# Nanobody variants against a Bacteroidota HNH nuclease domain-containing protein

An arginine on a target loop stands out at this site, its positive charge set beside a largely hydrophobic patch. The target is an HNH nuclease domain-containing protein from Bacteroidota, possibly represented here by a single domain, and the binder is a 115-residue nanobody.

Target sequence: MIPETHGSYAGLILHPKWKSKRKEIIERDNHRCIICSSKKGLQVHHRQYHFIYATKKFKVPWDYDNSLLITLCSKCHSRGHSKFKVPSLII

Starting nanobody: QLQLVESGGGLVQAGGSMRLSCAASRNTINYTMGWHRQAPGKQRELVAKILDGWITYADSVKGRFTISRDNTKNTVYLQMNSLKVEDTAVYYCAAKDLLNGRTYWGQGTQVTVSS

Predicted structure:
Amino acid sequence: MIPETHGSYAGLILHPKWKSKRKEIIERDNHRCIICSSKKGLQVHHRQYHFIYATKKFKVPWDYDNSLLITLCSKCHSRGHSKFKVPSLII
Amino acid sequence: QLQLVESGGGLVQAGGSMRLSCAASRNTINYTMGWHRQAPGKQRELVAKILDGWITYADSVKGRFTISRDNTKNTVYLQMNSLKVEDTAVYYCAAKDLLNGRTYWGQGTQVTVSS
């Protein structure tokens, strides 16, 4: 199966490594949205994505330092995407 | 260890303006930066915080206070307009490290609003 681009992480969010990373970030953030403190609908948001020039693929979603991941509720997550684009960096 | 130094506090008349600065000892891109305040006899409360394009204000300061940052100077600002006597407090800069969740605090700067 060929992995999709970063906008298509869908298959990778079921991976055990992603589930483990997601749990770690939510625990760091005290099970609350880091913006509004809501406990509902929590998602883990990438503050940036890394595109690997050599392989022409984005890094897998769990291969980021914890500082690049934050917990957001669905409302804040949607509001942020309407206000600014998450940057992609070439590595 | 991250060090935070506040400046810009002092005495101001009600209705006036004041700008606080918080200089950090290193780049703050991976910290949630914010301002808190503590009035005499009260608990410390959040005033504003900023991360990337996300900004949150306490209801009591919305529309009057503006948080901003200059990443090239490792500095976060709090512009305070339309000041009220109720805004009198010690204002603290705070930085929460996104790597480990640890919070660092400045020593605070006094803001006194006279009627």
């Amino acid at each position: 199966m060929i992995p999709e681009t970063h906008g298509s992480y869908a298959g990778l969010i079921l991976h055990p490594k992603w589930k483990s990373k997601r749990k770690e970030i939510i625990e760091r953030d005290n099970h609350r949205c880091i913006i509004c403190s809501s406990k509902k609908g929590l998602q883990v948001h990438h503050r940036q994505y890394h595109f690997i020039y050599a392989t022409k693929k984005f890094k897998v979603p769990w291969d980021y330092d914890n500082s690049l991941l934050i917990t957001l509720c669905s409302k804040c997550h949607s509001r942020g995407h309407s206000k600014f684009k998450v940057p992609s960096l070439i590595i | 260890q991250l060090q935070l130094v506040e400046s810009g506090g002092g005495l101001v008349q009600a209705g006036g303006s004041m700008r606080l600065s918080c200089a950090a000892s290193r780049n703050t891109i991976n910290y949630t930066m914010g301002w808190h305040r503590q009035a005499p006899g009260k608990q410390r409360e959040l005033v504003a915080k900023i991360l990337d394009g996300w900004i949150t204000y306490a209801d009591s300061v919305k529309g009057r206070f503006t948080i901003s940052r200059d990443n090239t100077k490792n500095t976060v600002y709090l512009q305070m307009n339309s000041l009220k006597v109720e805004d009198t407090a010690v204002y603290y800069c705070a930085a929460k490290d996104l790597l480990n969740g640890r919070t660092y605090w400045g020593q605070g700067t006094q803001v006194t609003v006279s009627s």

Numbering runs sequentially along each chain and follows no antibody scheme. All structures and binding effects here are computed predictions, and experiments might show something different.

In the starting design that arginine, target Arg47, meets all three binding loops of the nanobody: Ile29 and Asn30 in CDR1, Asp52 in CDR2 and Leu98 in CDR3. Nearby, binder Trp54 lies against target Ile35, Leu72, Cys76, Gly80 and Phe84. Each round makes one or more swaps in the template, meaning the best nanobody so far, and is compared with it.

## Round 1: Asn30Asp and Asp52Asn

In the Asn30Asp and Asp52Asn mutant, predicted target binding is greatly diminished. In the template, binder Asn30 hydrogen-bonds to target Arg47 and rests against target Ser67, while binder Asp52 forms a salt bridge with the same arginine.

The swaps move a negative charge from CDR2 to CDR1 with little change in size. The variant cannot be placed reliably on the target, so it has no new contacts to interpret. Loss of the salt bridge is a plausible cause, though the two swaps are not separated. Neither is kept.

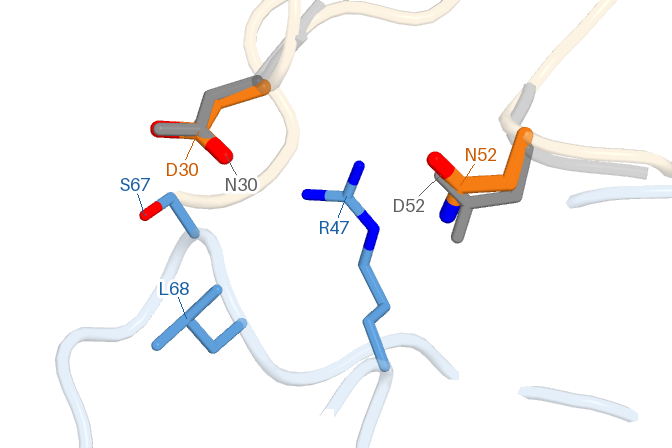
Asn30Asp and Asp52Asn laid onto the template's pose near target Arg47, Ser67 and Leu68, with old side chains gray, new ones orange and target residues blue. Throughout, dashed lines are the polar contacts of just the one model drawn; some don't hold up in repeat predictions, and the text doesn't count them.

## Round 2: Thr56Tyr

The predicted consequence of Thr56Tyr is strengthened binding. Threonine at this CDR2 position only grazes target Ile35, whereas tyrosine lies against both Ile35 and its neighbor Cys36. The longer aromatic side chain probably covers nonpolar surface that threonine cannot reach. Binder Lys49 gives up its own packing against target Ile35, but the variant still comes out ahead and becomes the template.

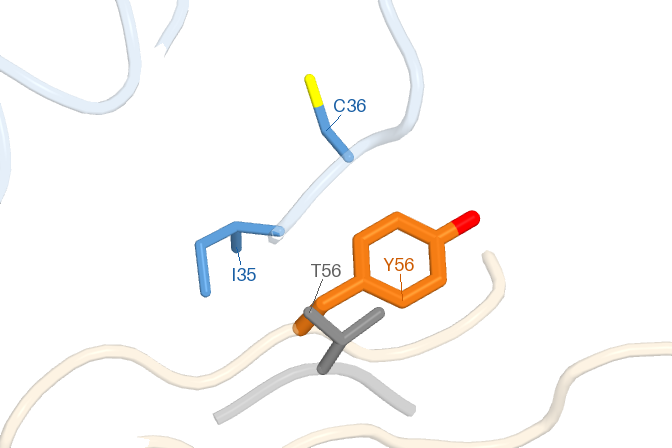
Thr56Tyr beside target Ile35 and Cys36.

## Round 3: Thr32Ala

In the Thr32Ala variant, modelled recognition of the target is improved over the template. Threonine in this CDR1 position hardly meets target Ile34, yet the smaller alanine settles against it. Binder Lys49 regains its contact with target Ile35, and binder Lys96 in CDR3 now touches target Ile34 and hydrogen-bonds to the backbone of target Arg28.

Trimming a branched, polar side chain may let the surrounding loops sit closer to the target. Ala32 is carried forward with Tyr56.

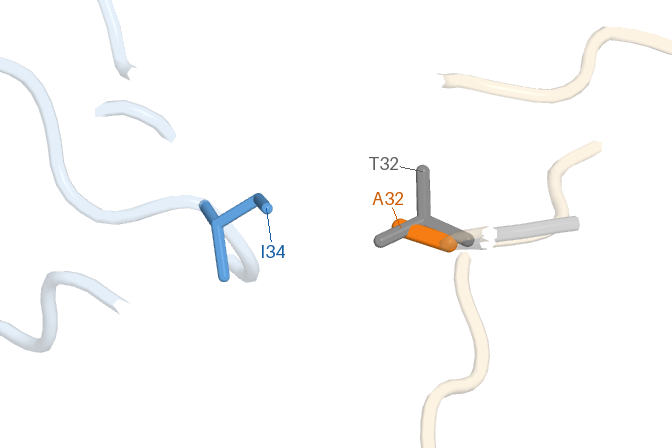
Thr32Ala next to target Ile34.

## Round 4: Asp52Ala and Ile55Leu

With Asp52Ala and Ile55Leu, computed target binding is sharply diminished. Alanine at binder position 52 loses the salt bridge to target Arg47 and finds no lasting contact in its place. Also in CDR2, Leu55 skims target Ile35 and Arg79 just as isoleucine does. Binder Leu51 picks up target Ile35, while binder Trp54 loses a contact that it makes with target His45 in the template.

The missing charge pair is the likelier cause, although the swaps are tested together. The template is unchanged.

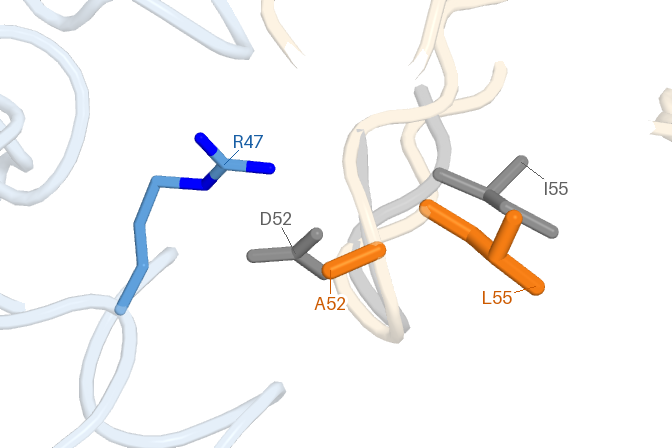
Asp52Ala and Ile55Leu, shown with target Arg47.

## Round 5: Gly53Glu

The expected consequence of Gly53Glu is roughly preserved binding. Glycine in CDR2 has only a glancing contact with target Phe84, and glutamate reaches far enough to lean on the ring. Binder Leu51 also gains a contact with target Ile35. The added packing brings no clear benefit, perhaps because a carboxylate is a poor partner for a nonpolar ring. Gly53 stays.

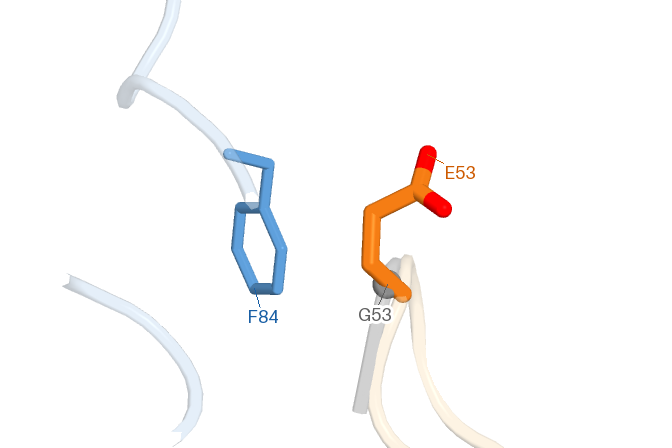
Gly53Glu beside target Phe84.

## Round 6: Trp54Phe and Tyr56Ala

In the variant with Trp54Phe and Tyr56Ala, predicted recognition is about equal to that of the template. Binder Trp54 at this stage sits among target Ile35, His45, Ile70, Leu72, Gly80 and Phe84, and hydrogen-bonds to the backbone of target Cys76. Phenylalanine lacks the indole NH and loses that bond, but it covers the same patch and rests against Cys76.

Binder Ala56 still touches target Ile35 and Cys36. Both smaller side chains may be adequate, or a gain from one may offset a loss from the other. The pair is not adopted.

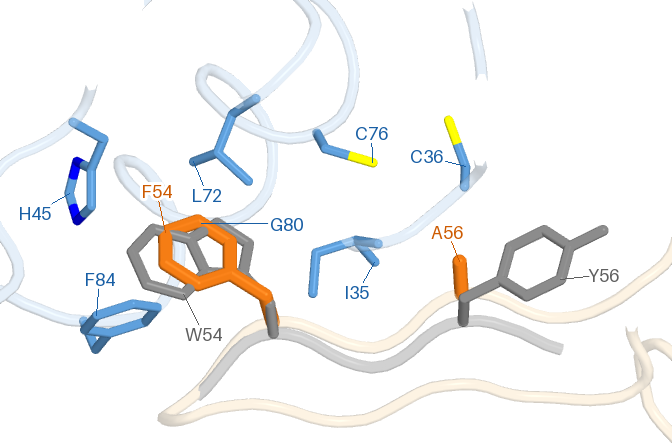
Trp54Phe and Tyr56Ala among target Ile35, Cys36, His45, Leu72, Cys76, Gly80 and Phe84.

## Round 7: Ile55Phe

For mutant Ile55Phe, modelled target binding is essentially preserved. Isoleucine lies at the fringe of the interface, brushing target Ile35 and Arg79. With phenylalanine, the binder backbone at this position hydrogen-bonds to Arg79, and binder Asp52 gains a contact with target Phe84. The new ring itself finds no steady packing partner, which may be why little changes. The template keeps Ile55.

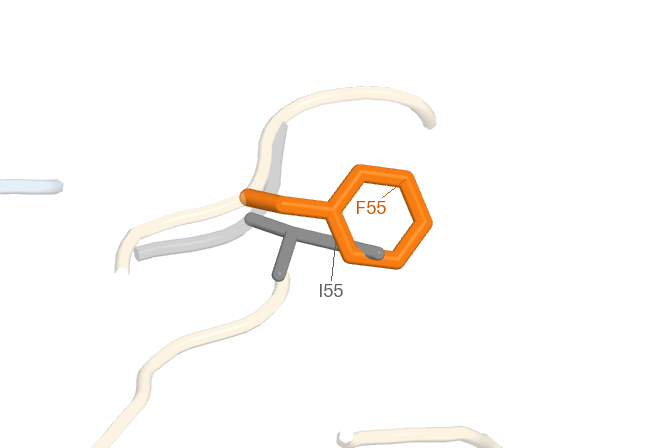
Ile55Phe, with no target residue near enough to be drawn.

## Round 8: Asp52Ile

The predicted consequence of Asp52Ile is severely weakened binding. Isoleucine cannot pair with the charge of target Arg47 and scarcely touches it. Binder Trp54 also loses target His45 and Phe84, although binder Leu51 gains target Ile35.

This single swap shows that position 52 matters in its own right. Its salt bridge probably provides direct attraction and may also help seat CDR2 on the hydrophobic patch. Asp52 is retained.

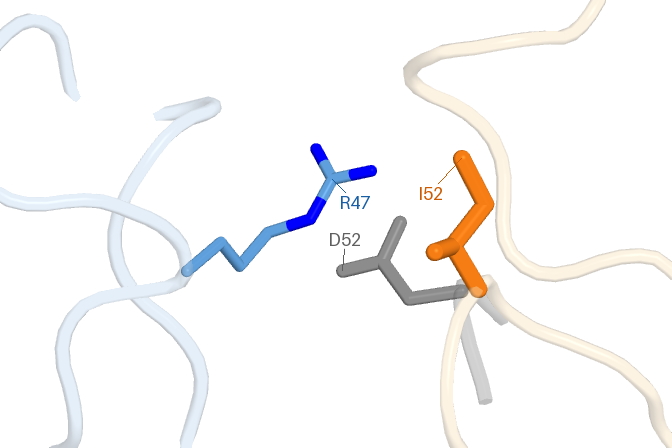
Asp52Ile next to target Arg47.

## Round 9: Asp52Tyr and Trp54Tyr

In the variant with Asp52Tyr and Trp54Tyr, computed recognition is far poorer than in the template. Binder Tyr52 makes only a faint contact with target Arg47 where there was a salt bridge. Binder Tyr54 keeps target Ile35, Ile70, Leu72, Gly80 and Phe84, but loses His45 and the bond to the Cys76 backbone. Binder Leu51 adds contacts with target Ile34 and Ile35.

The result matches the other variants that lack Asp52, so it says little about Tyr54 alone. Both swaps are dropped.

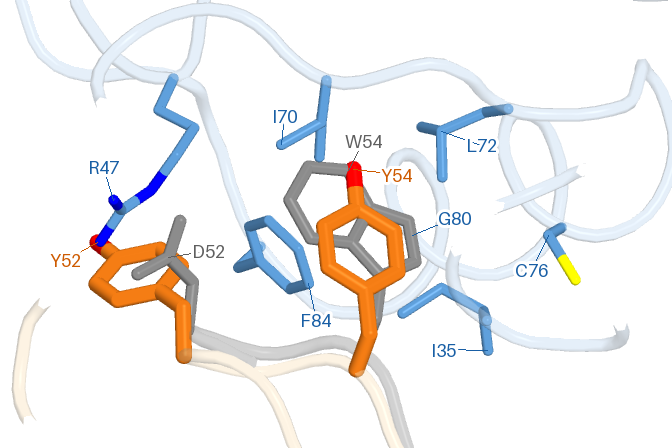
Asp52Tyr and Trp54Tyr with target Ile35, Arg47, Ile70, Leu72, Cys76, Gly80 and Phe84.

## Round 10: Ile29Leu

Mutant Ile29Leu leaves predicted target binding about the same. This CDR1 residue hydrogen-bonds to target Arg47 through its backbone, and leucine does so too. A main-chain bond can survive a change of side chain, which probably explains the tolerance. Binder Trp54 loses its contact with target His45 at no evident cost. Ile29 remains in the template.

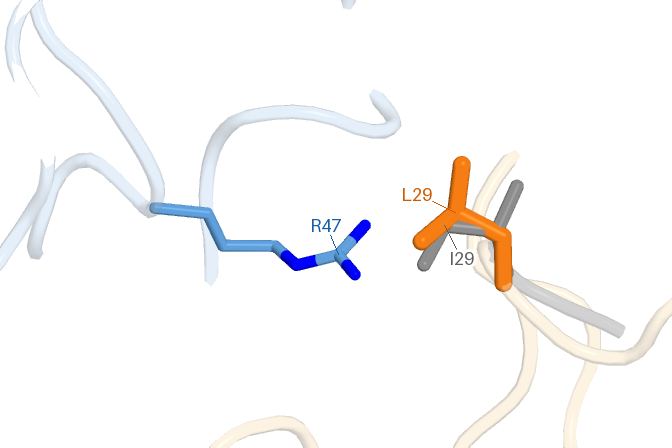
Ile29Leu beside target Arg47.

## Round 11: Lys49Trp and Tyr56Trp

The modelled consequence of Lys49Trp with Tyr56Trp is much weaker binding. Locally, these CDR2 swaps change little. Binder Trp49, like lysine, hydrogen-bonds to the backbone of target Ile34 and touches target Ile35, while binder Trp56 keeps target Ile35 and Cys36. Elsewhere, the bond from binder Lys96 to the backbone of target Arg28 disappears.

The contacts do not fully explain so large a drop. Crowding by two bulky rings or removal of the lysine's charge could contribute. Neither swap is kept.

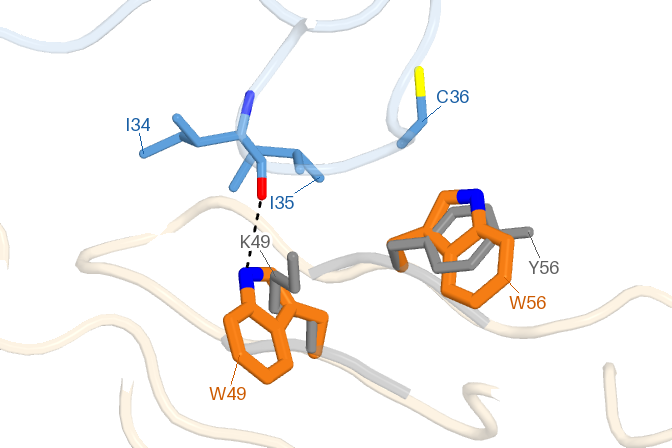
Lys49Trp and Tyr56Trp along target Ile34, Ile35 and Cys36.

## Round 12: Leu98Asp

In the Leu98Asp variant, recognition is predicted to be far poorer than in the template. Leucine in CDR3 nestles among target Arg28, Ile34, Arg47, Ser67 and Ile70. Aspartate keeps the main-chain hydrogen bond to Arg28 and the Ser67 contact, and forms a salt bridge with Arg47, but gives up the remaining packing. Binder Asn30, Ala32 and Trp54 also lose their packing against target Ser67, Ile34 and His45, respectively.

An extra charge pair apparently cannot repay the lost hydrophobic contact and the cost of taking a carboxylate out of water. Leu98 stays.

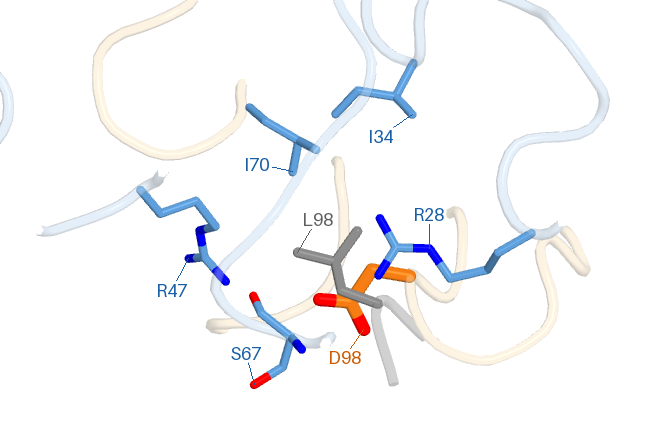
Leu98Asp among target Arg28, Ile34, Arg47, Ser67 and Ile70.

## Round 13: Leu99Tyr

For mutant Leu99Tyr, computed target binding is largely preserved. Leucine at this CDR3 position only skirts target Arg28, Asp65, Asn66 and Ser67, and tyrosine stays in similarly light contact with all but Asp65. Binder Leu51 gains target Ile35. The ring seems to find little to grip on this polar edge, and the template is unchanged.

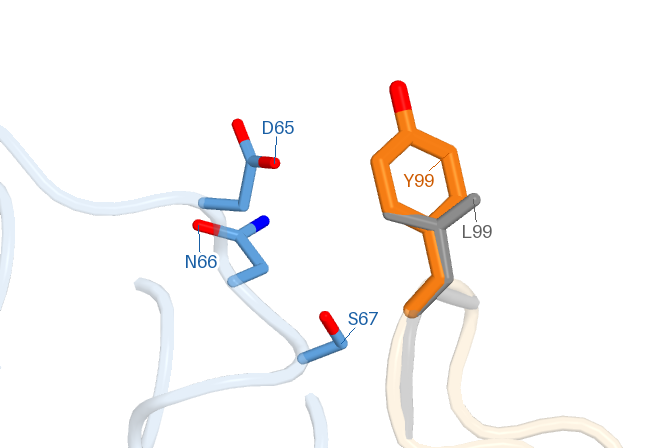
Leu99Tyr near target Asp65, Asn66 and Ser67.

## Round 14: Trp54Phe and Leu99Arg

The predicted consequence of Trp54Phe with Leu99Arg is strengthened binding. Binder Phe54 holds target Ile35, His45, Ile70, Leu72, Gly80 and Phe84, without tryptophan's bond to the Cys76 backbone. Binder Arg99 only brushes target Arg28, Asn66 and Ser67.

No new contact accounts for the gain. Phenylalanine may fit the patch more easily, or arginine may suit the polar edge better than leucine. Neither swap is tested alone, so the credit belongs to the pair, and both enter the template.

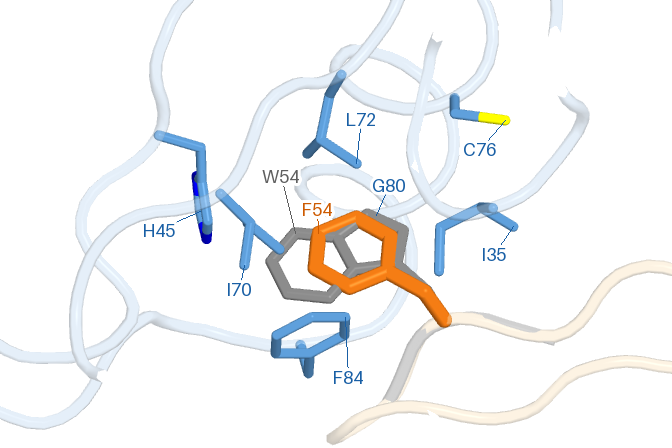
Trp54Phe among target Ile35, His45, Ile70, Leu72, Cys76, Gly80 and Phe84.

## Round 15: Leu98Phe

In the Leu98Phe variant, modelled recognition falls far below that of the template. Phenylalanine keeps the main-chain bond to target Arg28 and still meets target Arg47 and Ile70, but it trades packing against Arg28 and Ser67 for target Ile34. Binder Asn30 loses its hydrogen bond to target Arg47, and binder Lys96 loses its hold on target Arg28 and Ile34.

The larger ring probably disturbs its neighbors. Taken with Leu98Asp, this suggests that both size and nonpolar character matter here. Leucine is kept.

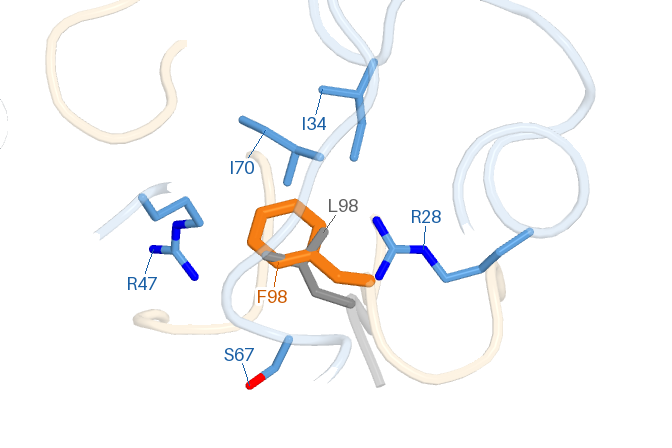
Leu98Phe with target Arg28, Ile34, Arg47, Ser67 and Ile70.

## Round 16: Ala32Tyr

In mutant Ala32Tyr, expected target binding is greatly diminished. Alanine simply rests on target Ile34, whereas tyrosine also hydrogen-bonds to its backbone and reaches target Ile35. Target Ser67 gains a hydrogen bond from binder Asn30 and a contact from binder Arg99.

However, Asn30 no longer bonds to target Arg47, and binder Lys96 lets go of target Arg28 and Ile34, the same losses seen with Leu98Phe. A bulky residue here seems to win its own contacts at the expense of more useful ones, which fits the earlier benefit of shrinking threonine. Ala32 stays.

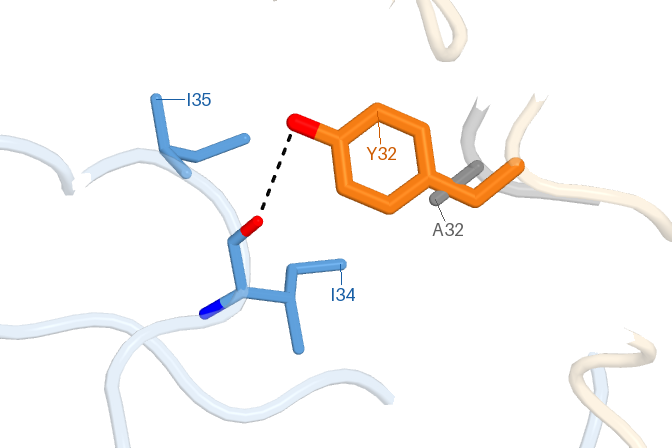
Ala32Tyr beside target Ile34 and Ile35.

## Round 17: Ile29Glu

The computed consequence of Ile29Glu is more or less preserved binding. Glutamate keeps the backbone hydrogen bond to target Arg47, as isoleucine and leucine do, and forms no salt bridge with it. Merely placing an acid near the arginine appears to add little. The swap is not carried forward.

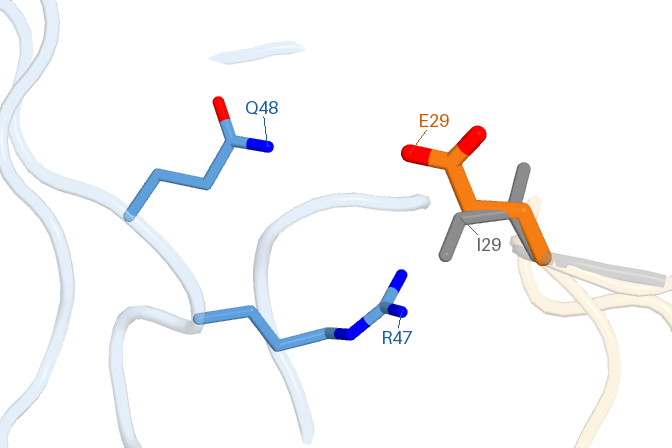
Ile29Glu near target Arg47 and Gln48.

## Round 18: Ile55Phe

In the Ile55Phe variant, now made alongside Phe54 and Arg99, predicted recognition is about equal to that of the template. Isoleucine only grazes target Ile35, and phenylalanine again brings a hydrogen bond from the binder backbone to target Arg79. A bond at the rim may gain little over one made with water. The template keeps Ile55.

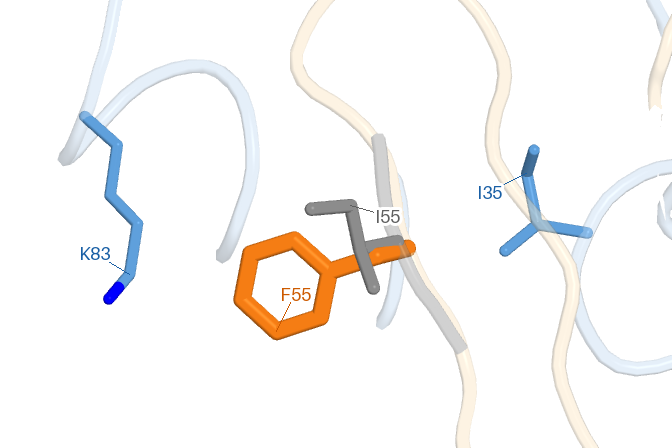
Ile55Phe with target Ile35 and Lys83.

## The best design and what the target wants

The best design is the variant from round 14, which carries Thr32Ala, Trp54Phe, Thr56Tyr and Leu99Arg. Its predicted binding is far better than that of the starting nanobody, and its interface is modelled with confidence.

Final nanobody: QLQLVESGGGLVQAGGSMRLSCAASRNTINYAMGWHRQAPGKQRELVAKILDGFIYYADSVKGRFTISRDNTKNTVYLQMNSLKVEDTAVYYCAAKDLRNGRTYWGQGTQVTVSS

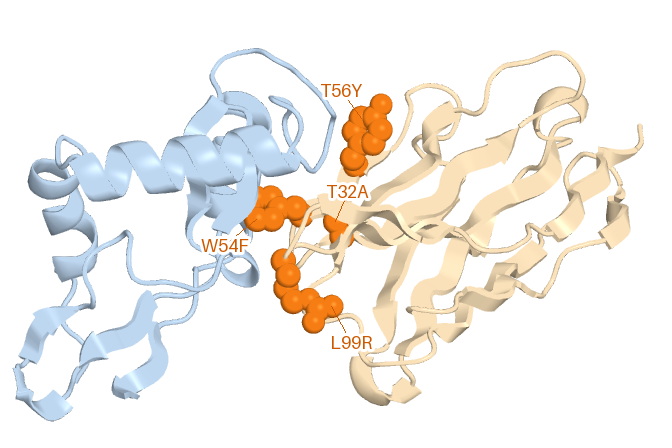
The whole final complex, with the target pale blue, the binder pale orange and the side chains that differ from the start as orange spheres.

The predictions favor a binder that meets target Arg47 with an aspartate at position 52, supported by hydrogen bonds from binder Asn30 and the backbone at position 29. They favor leucine at binder position 98, against target Arg28, Arg47, Ser67 and Ile70, and an aromatic ring at 54 on the patch around target Ile35, Leu72 and Phe84, where phenylalanine is sufficient.

Along target Ile34 to Cys36, the preferred binder has a small alanine at 32 and keeps Lys49 and Lys96, which bond to the backbone of target Ile34 and Arg28, respectively. Tyrosine at binder position 56 does better than threonine, though alanine is tolerated when introduced with Phe54. Binder positions 29, 53, 55 and 99 accept the alternatives tried.

The predictions argue against removing the acid at 52, placing a charge or a large ring at 98, adding bulk at 32, and installing tryptophans at 49 and 56 together. They favor side chains that fit while leaving their neighbors' key contacts intact.